The binder covers two neighboring patches of its target, a helix-turn-helix transcriptional regulator from Actinomycetes (possibly a single domain of it). One is the N-terminal stretch, and the other is a helix and adjoining loops near the C-terminus. All structures and changes in binding described here are computed, not measured.

Target: MTLMDTMTRPTLTRRERVVLARLDEEVTLEEIARELYVTRNTVKSQVRSVYRKLGISSRAEAVRAAKGLDLR

Starting antibody Fv: VH: EVQLVESGGGLVKPGGSLKLSCAASGFTFSSYVMSWVRQTPEKRLELVAHINPDGSRTYYPDTVKGRFTISRDNAKNTLYLQMSSLKSEDTAMYYCTRLGRFDLAMEYWGQGTTLTVSS VL: DIVMTQSHKFMSTSVGDRVSITCKASQDVRSKLAWYQQRPGQSPKLLIYSADSRHTGVPDRFTGSGSGTDFTFTISSVQAEDLAVYYCQQNFWLPVTFGGGTKLEIK

Computed backbone of the complex, before any changes:
């Protein structure tokens, strides 16, 4: 039984976790879209959903969240 | 500035009860997993309890399960630990901790409150 | 429960030296490993989370490394104020568990 599974509930979809894992302070949404073979608008929607679900508002916070959630 | 201030420690006889409080300020209390951690006289650190942000989930190691109850009042920004059936091995400094939102490391610790269980 | 072993209870060093403290977990804890500093008379303070990430405001002379079961905490150039007990902690499995601590003494 893990601390994370017991004290938190996963709210991110698989696609959201994949997108979050690729965010850094310099990458563009277009670059992520190219890597994932989806549209830029799809990535933008995923990033907005991740930010809302995690309660974050910046790329720096997203990078820290990815590290803390063990996605990098 | 994040602050965690524990209170309610004291001297209790074996079998007794005591309730600890932790006043939180400087952050959105209801967004964080909180924990109690104790440090024995031998300086060992051990988990006492966890509670999730809305208070719906708790965890206790076997050493205290059934004797201790962690709770929170998010309207008052206060974490609690109700202790009963106290034993001498419960003698320790008790710390309130706030866990990191994603990494769940114990990011902030209060100054602690001392419990002594002695005849 | 996961046993966290810090093999040295005491380590003695001099200001300016590089020192490394080890921590071993009895089973895989991924990278969910934290390091805490406790100076005399103070509460523990988080230095490193997720094995290698510094908490806010922690000087860069403090680093962490490792994954799985073997972890290392390093102070690149020890300062007099680094006199403390250092604890590792795994936070992957419940209950979260701490190492026994390593007391760093400054000659």

Residues are numbered sequentially along each chain. Each round alters the template, the best design so far, and is compared with it.

## Round 1

Problem: Heavy-chain R101 hydrogen-bonds to the backbone of target L54, and light-chain Y49 grazes target R64. What do R101Y and Y49T do?

Solution: Predicted affinity decreases. The complex cannot be modelled with confidence, so the cause is unclear, though tyrosine may lack arginine's flexible reach to the backbone.

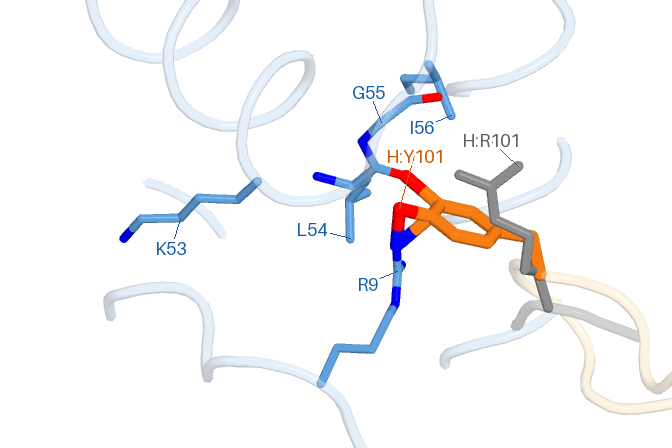
Heavy-chain R101Y near target L54, G55 and I56, with the old side chain gray, the new one orange and the target blue. In every panel, a dashed line is a polar contact in that particular model; the text counts only contacts that most of the models share.

## Round 2

Problem: Heavy-chain L99 brushes target L3, and light-chain D52 forms a salt bridge with target K67. How do L99S and D52E fare?

Solution: The variant is expected to be a weaker binder. Glutamate keeps the charge while serine gives up hydrophobic bulk, but without a reliable pose neither can be blamed.

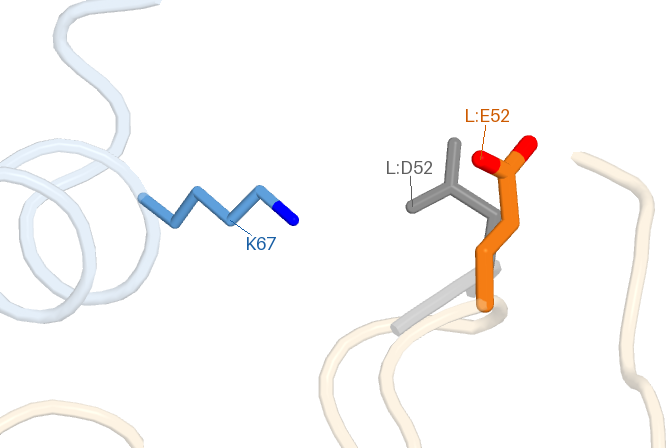
Light-chain D52E beside target K67.

## Round 3

Problem: Heavy-chain R57 hydrogen-bonds to the backbone of target T6, and heavy-chain F102 packs against target L54, I56, A65, G68 and L69. Light-chain W93 rests on target T2. What follows from R57K, F102I and W93E?

Solution: Predicted binding is reduced. K57 loses the hydrogen bond, I102 misses target I56, and E93 only skims the N-terminus. These losses may add up.

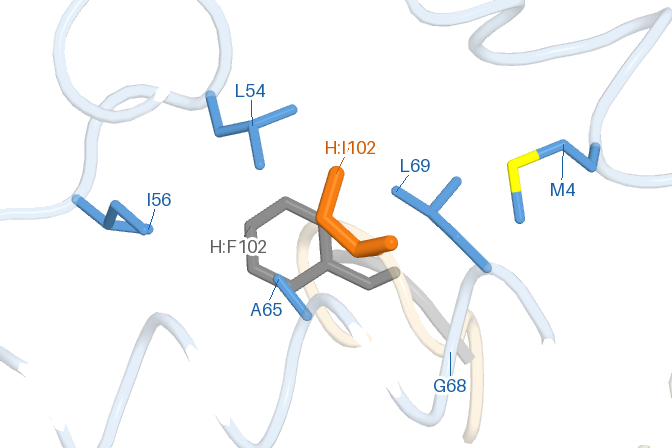
Heavy-chain F102I with target L54, I56, A65 and L69.

## Round 4

Problem: Heavy-chain N52 lies against target M7, P53 grazes it, and F102 fills the hydrophobic patch around target L54. What happens with N52D, P53M and F102L?

Solution: Predicted affinity falls, and no dependable pose emerges. A charge beside methionine or the loss of proline's rigidity could contribute.

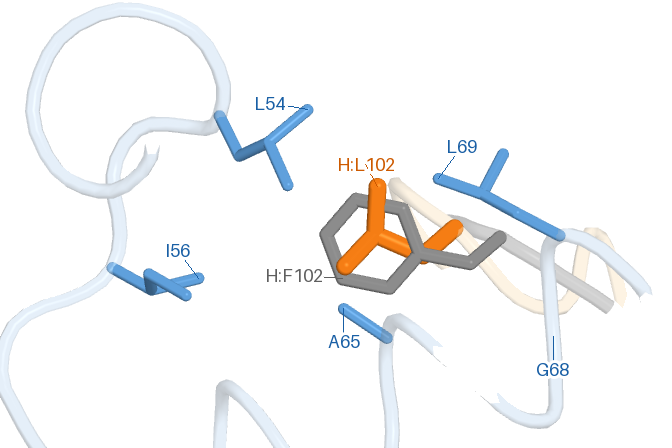
Heavy-chain F102L with target L54, I56, A65 and L69.

## Round 5

Problem: Heavy-chain V33 contacts target M7, and heavy-chain R57 bonds to the target T6 backbone. Light-chain F92 rests on target T2 and shares a backbone hydrogen bond with target L3. What do V33I, R57K and F92Y bring?

Solution: Predicted binding is essentially unchanged, and the template stays. I33 and Y92 preserve the old contacts. K57 loses its bond and heavy-chain N52 leaves target M7, losses that seem tolerable here.

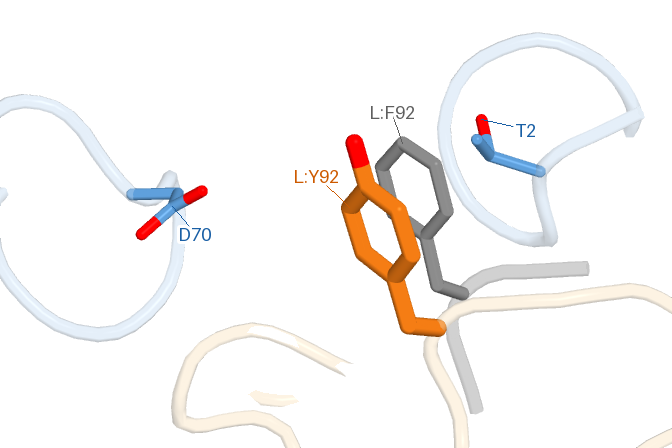
Light-chain F92Y with target T2 and D70.

## Round 6

Problem: Heavy-chain F102 occupies the hydrophobic patch, and light-chain D52 pairs with target K67. What is the effect of F102V and D52F?

Solution: Predicted binding is about the same, so neither is kept. V102 merely brushes target M4, and F52 has no stable partner. Heavy-chain R101 and light-chain K32 also lose their bonds to the backbone of target L54 and G68, respectively. The contacts do not explain this outcome.

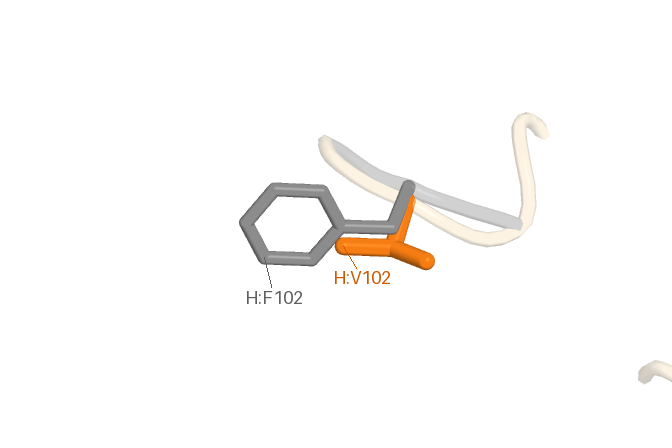
Heavy-chain F102V, with the old binder laid onto the new pose and no target residue close enough to draw.

## Round 7

Problem: Heavy-chain R57 bonds to target T6, heavy-chain F102 sits in the hydrophobic patch, and light-chain N91 lightly touches target L3. How do R57K, F102I and N91I perform?

Solution: A weaker binder is expected, with an uncertain pose. R57K and F102I also appear together in round 3, which casts suspicion on the pair without isolating it.

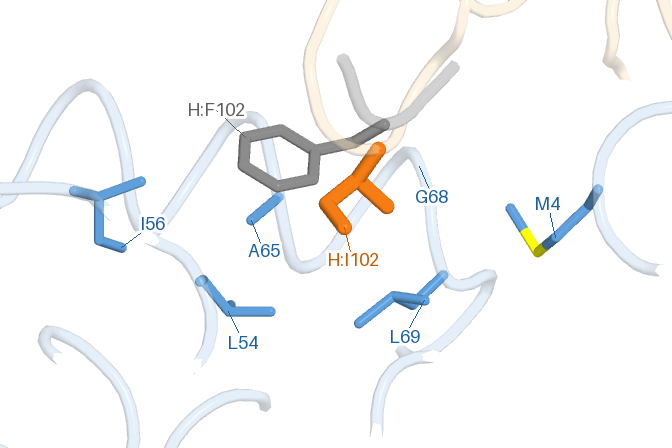
Heavy-chain F102I with target M4, L54, I56 and L69.

## Round 8

Problem: Heavy-chain R57 reaches the target T6 backbone, heavy-chain D103 grazes target G68, and light-chain S53 grazes target K67. What comes of R57N, D103N and S53V?

Solution: Predicted affinity decreases. The model finds no convincing placement, leaving the roles of the lost charges and hydroxyl unresolved.

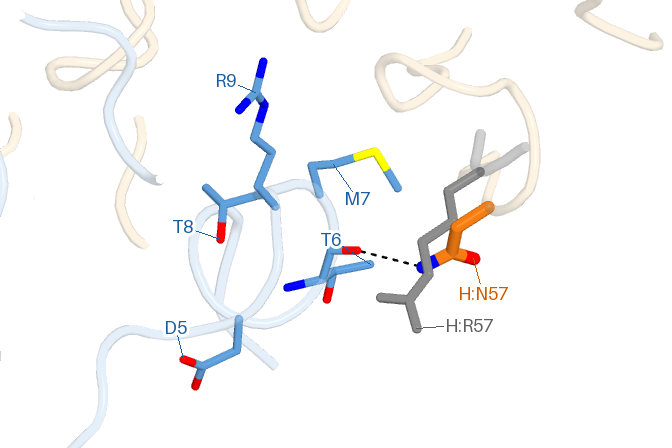
Heavy-chain R57N near target D5, T6 and M7.

## Round 9

Problem: Light-chain S50 skims target K67 and G68, while light-chain F92 contacts target T2 and the L3 backbone. What do S50Y and F92L do?

Solution: Predicted affinity increases, and both enter the template. Y50 packs against target K67 and hydrogen-bonds to target D70, which gains a salt bridge from light-chain R30. L92 keeps the old contacts. Tyrosine is the likelier contributor, since its ring suits lysine's hydrocarbon stem and its hydroxyl suits a carboxylate, but it is not tested alone.

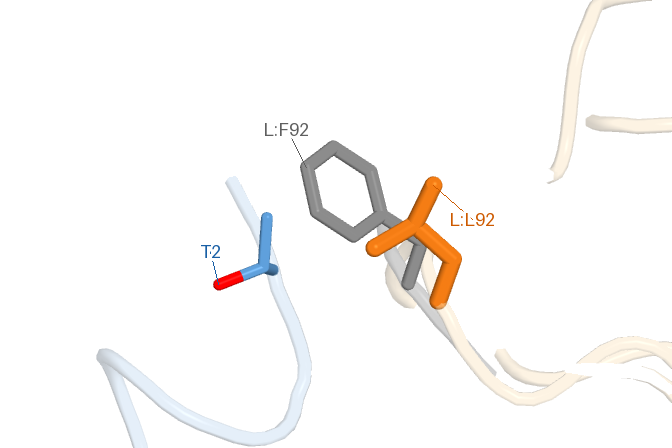
Light-chain F92L beside target T2.

## Round 10

Problem: Heavy-chain P53 brushes target M7, D103 brushes target G68, and L104 packs against target L3, M4 and T8. How do P53Y, D103M and L104F fare?

Solution: Predicted binding is reduced. Y53 picks up target T8 as F104 loses it, and M103 grazes target R64. Despite new contacts elsewhere, light-chain Y50 and S53 lose their hydrogen bonds to target D70 and K67. The added bulk may shift the fit.

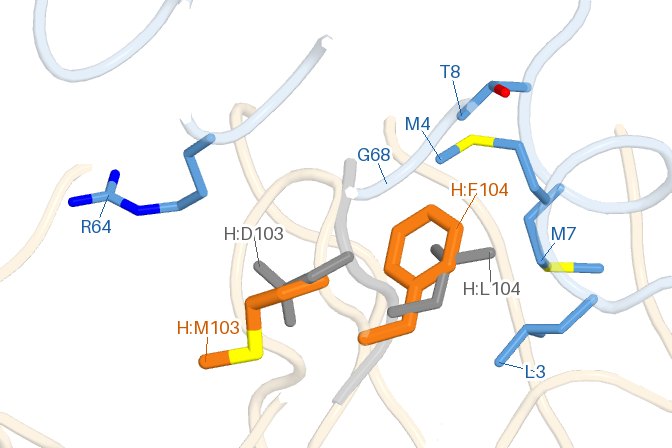
Heavy-chain L104F and D103M with target L3, M4, T8 and R64.

## Round 11

Problem: Heavy-chain H50 contacts target L3 and M7, and heavy-chain R57 now bonds to the backbone of target D5 and T6. Light-chain L92 rests on target T2. What follows from H50V, R57Q and L92N?

Solution: The result is expected to be a weaker binder. V50 loses target L3, Q57 loses the hydrogen bonds, and N92 keeps only its backbone bond to target L3. The grip on the N-terminal stretch probably loosens.

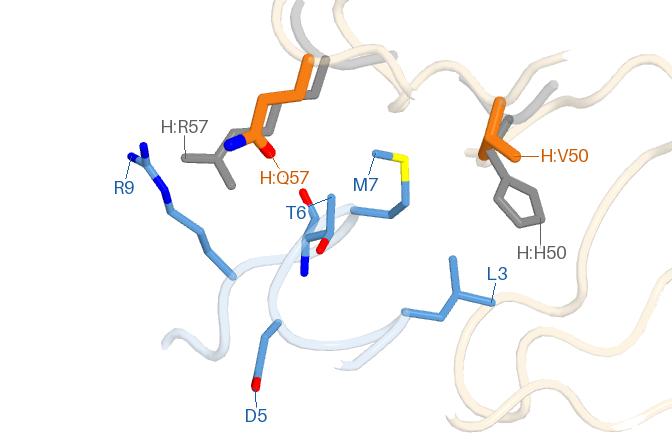
Heavy-chain R57Q and H50V with target L3, D5, T6 and M7.

## Round 12

Problem: Light-chain S53 hydrogen-bonds to target K67, light-chain T56 grazes target R64, and heavy-chain D103 grazes target G68. What do S53Y, T56P and D103S bring?

Solution: Predicted binding is roughly unchanged, and the template stands. Y53 packs against target K67, while P56 and S103 make no lasting contact. Light-chain Y50 trades target D70 for the R64 backbone, and light-chain K32 pairs with D70. Gains and losses plausibly cancel.

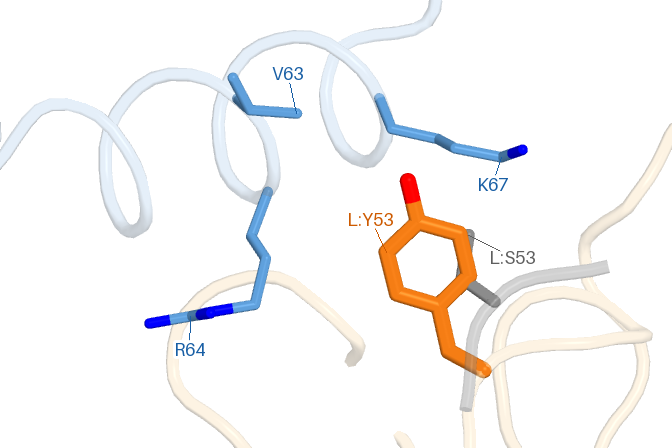
Light-chain S53Y near target V63, R64 and K67.

## Round 13

Problem: Heavy-chain T58 lightly touches target M7, as light-chain Y49 does target R64. What happens with T58V and Y49I?

Solution: Predicted affinity drops. V58 still skims target M7, but I49 loses contact, and light-chain Y50 loses its bond to target D70. As with threonine in round 1, a shorter side chain at 49 may serve this helix poorly.

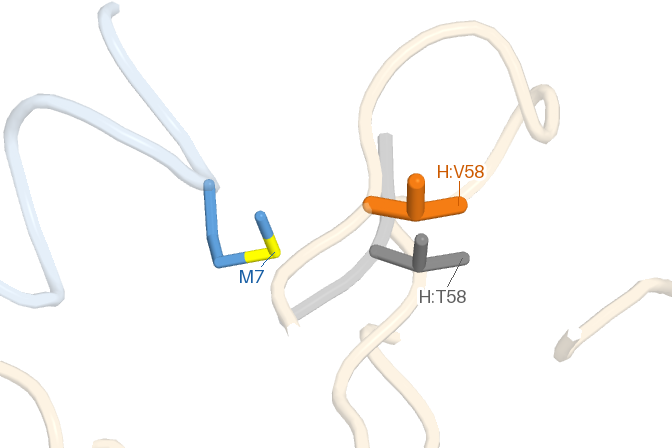
Heavy-chain T58V beside target M7.

## Round 14

Problem: Heavy-chain I51 brushes target M7. Light-chain L94 packs against target M1, T2, L3 and T6 and bonds backbone to backbone with M1. What is the effect of I51E and L94G?

Solution: Predicted binding is reduced. E51 has no steady partner, and G94 loses both packing and bond. Glycine offers no side chain and probably loosens the loop, though the new charge may also matter.

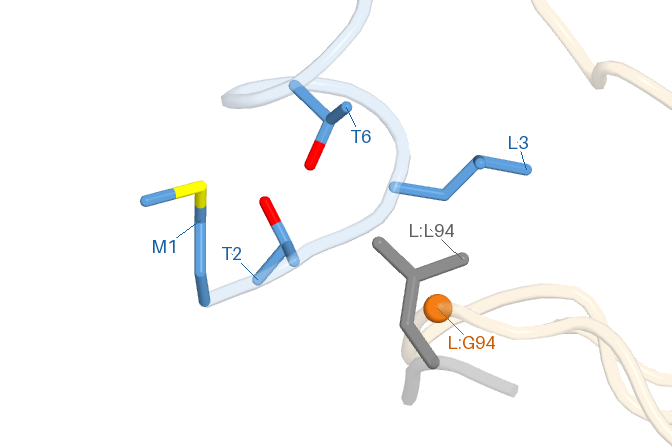
Light-chain L94G with target M1, T2, L3 and T6.

## Round 15

Problem: Heavy-chain V33 contacts target M7, heavy-chain H50 contacts target L3 and M7, and light-chain L94 cradles the N-terminus. How do V33M, H50W and L94Y perform?

Solution: A weaker binder is expected. M33 and W50 lose target M7. Y94 keeps the backbone bond but packs only against target L3, and heavy-chain R57 loses its backbone bonds. Together, these larger side chains may crowd the site.

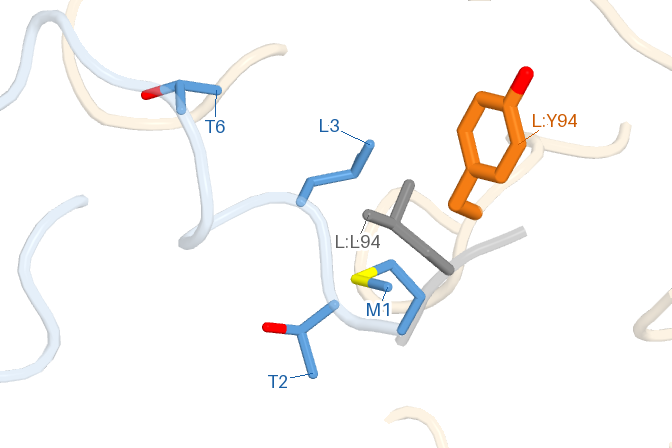
Light-chain L94Y with target M1, T2, L3 and T6.

## Round 16

Problem: Heavy-chain V33 lies against target M7, heavy-chain E107 has no stable target contact, and light-chain Y49 grazes target R64. What do V33A, E107D and Y49W do?

Solution: Predicted binding is improved, and all three are kept. W49 packs against target R64 and K67, whose long side chains suit a broad ring. A33 retains target M7, and D107 remains out of contact. Heavy-chain H50 and N52 leave target M7 and hydrogen-bond to target T6, while heavy-chain R57 loses its bond there. Tryptophan's surface and the room left by alanine may both help, but neither is isolated.

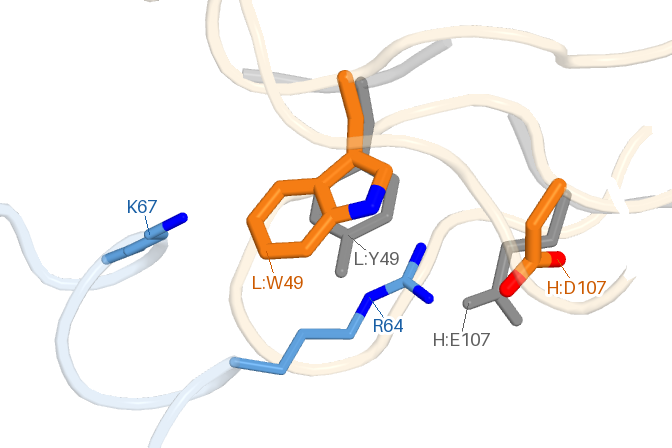
Light-chain Y49W and heavy-chain E107D with target R64 and K67.

## What the predictions favor

The best design carries heavy-chain V33A and E107D and light-chain Y49W, S50Y and F92L. It is expected to be a far stronger binder than the starting design, with moderate confidence in its modelled interface.

Final design: VH: EVQLVESGGGLVKPGGSLKLSCAASGFTFSSYAMSWVRQTPEKRLELVAHINPDGSRTYYPDTVKGRFTISRDNAKNTLYLQMSSLKSEDTAMYYCTRLGRFDLAMDYWGQGTTLTVSS VL: DIVMTQSHKFMSTSVGDRVSITCKASQDVRSKLAWYQQRPGQSPKLLIWYADSRHTGVPDRFTGSGSGTDFTFTISSVQAEDLAVYYCQQNLWLPVTFGGGTKLEIK

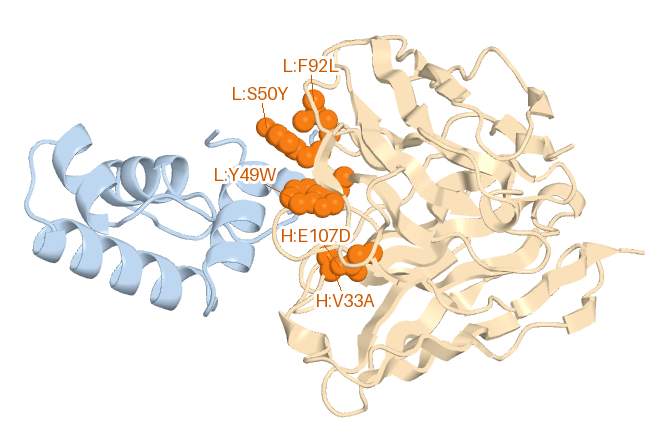
The final complex, with the target pale blue, the binder pale orange and side chains that differ from the start as orange spheres.

Along the target's N-terminal stretch, the predictions favor moderately sized hydrophobic side chains, notably light-chain L94 and heavy-chain L104, with backbone hydrogen bonds from light-chain 92 and 94. Heavy-chain H50, N52 and R57 supply hydrogen bonds to target T6 and D5, beside a small residue at heavy-chain 33.

Near the C-terminus, they favor aromatics at light-chain 49 and 50 against target R64 and K67, and positive light-chain R30 and K32 near target D70. Heavy-chain F102 covers the hydrophobic patch, although round 6 leaves its necessity in doubt.

The predictions discourage shrinking light-chain 49, placing glycine or tyrosine at light-chain 94, and crowding target L3 and M7. Because substitutions always come in groups, these preferences remain inferences.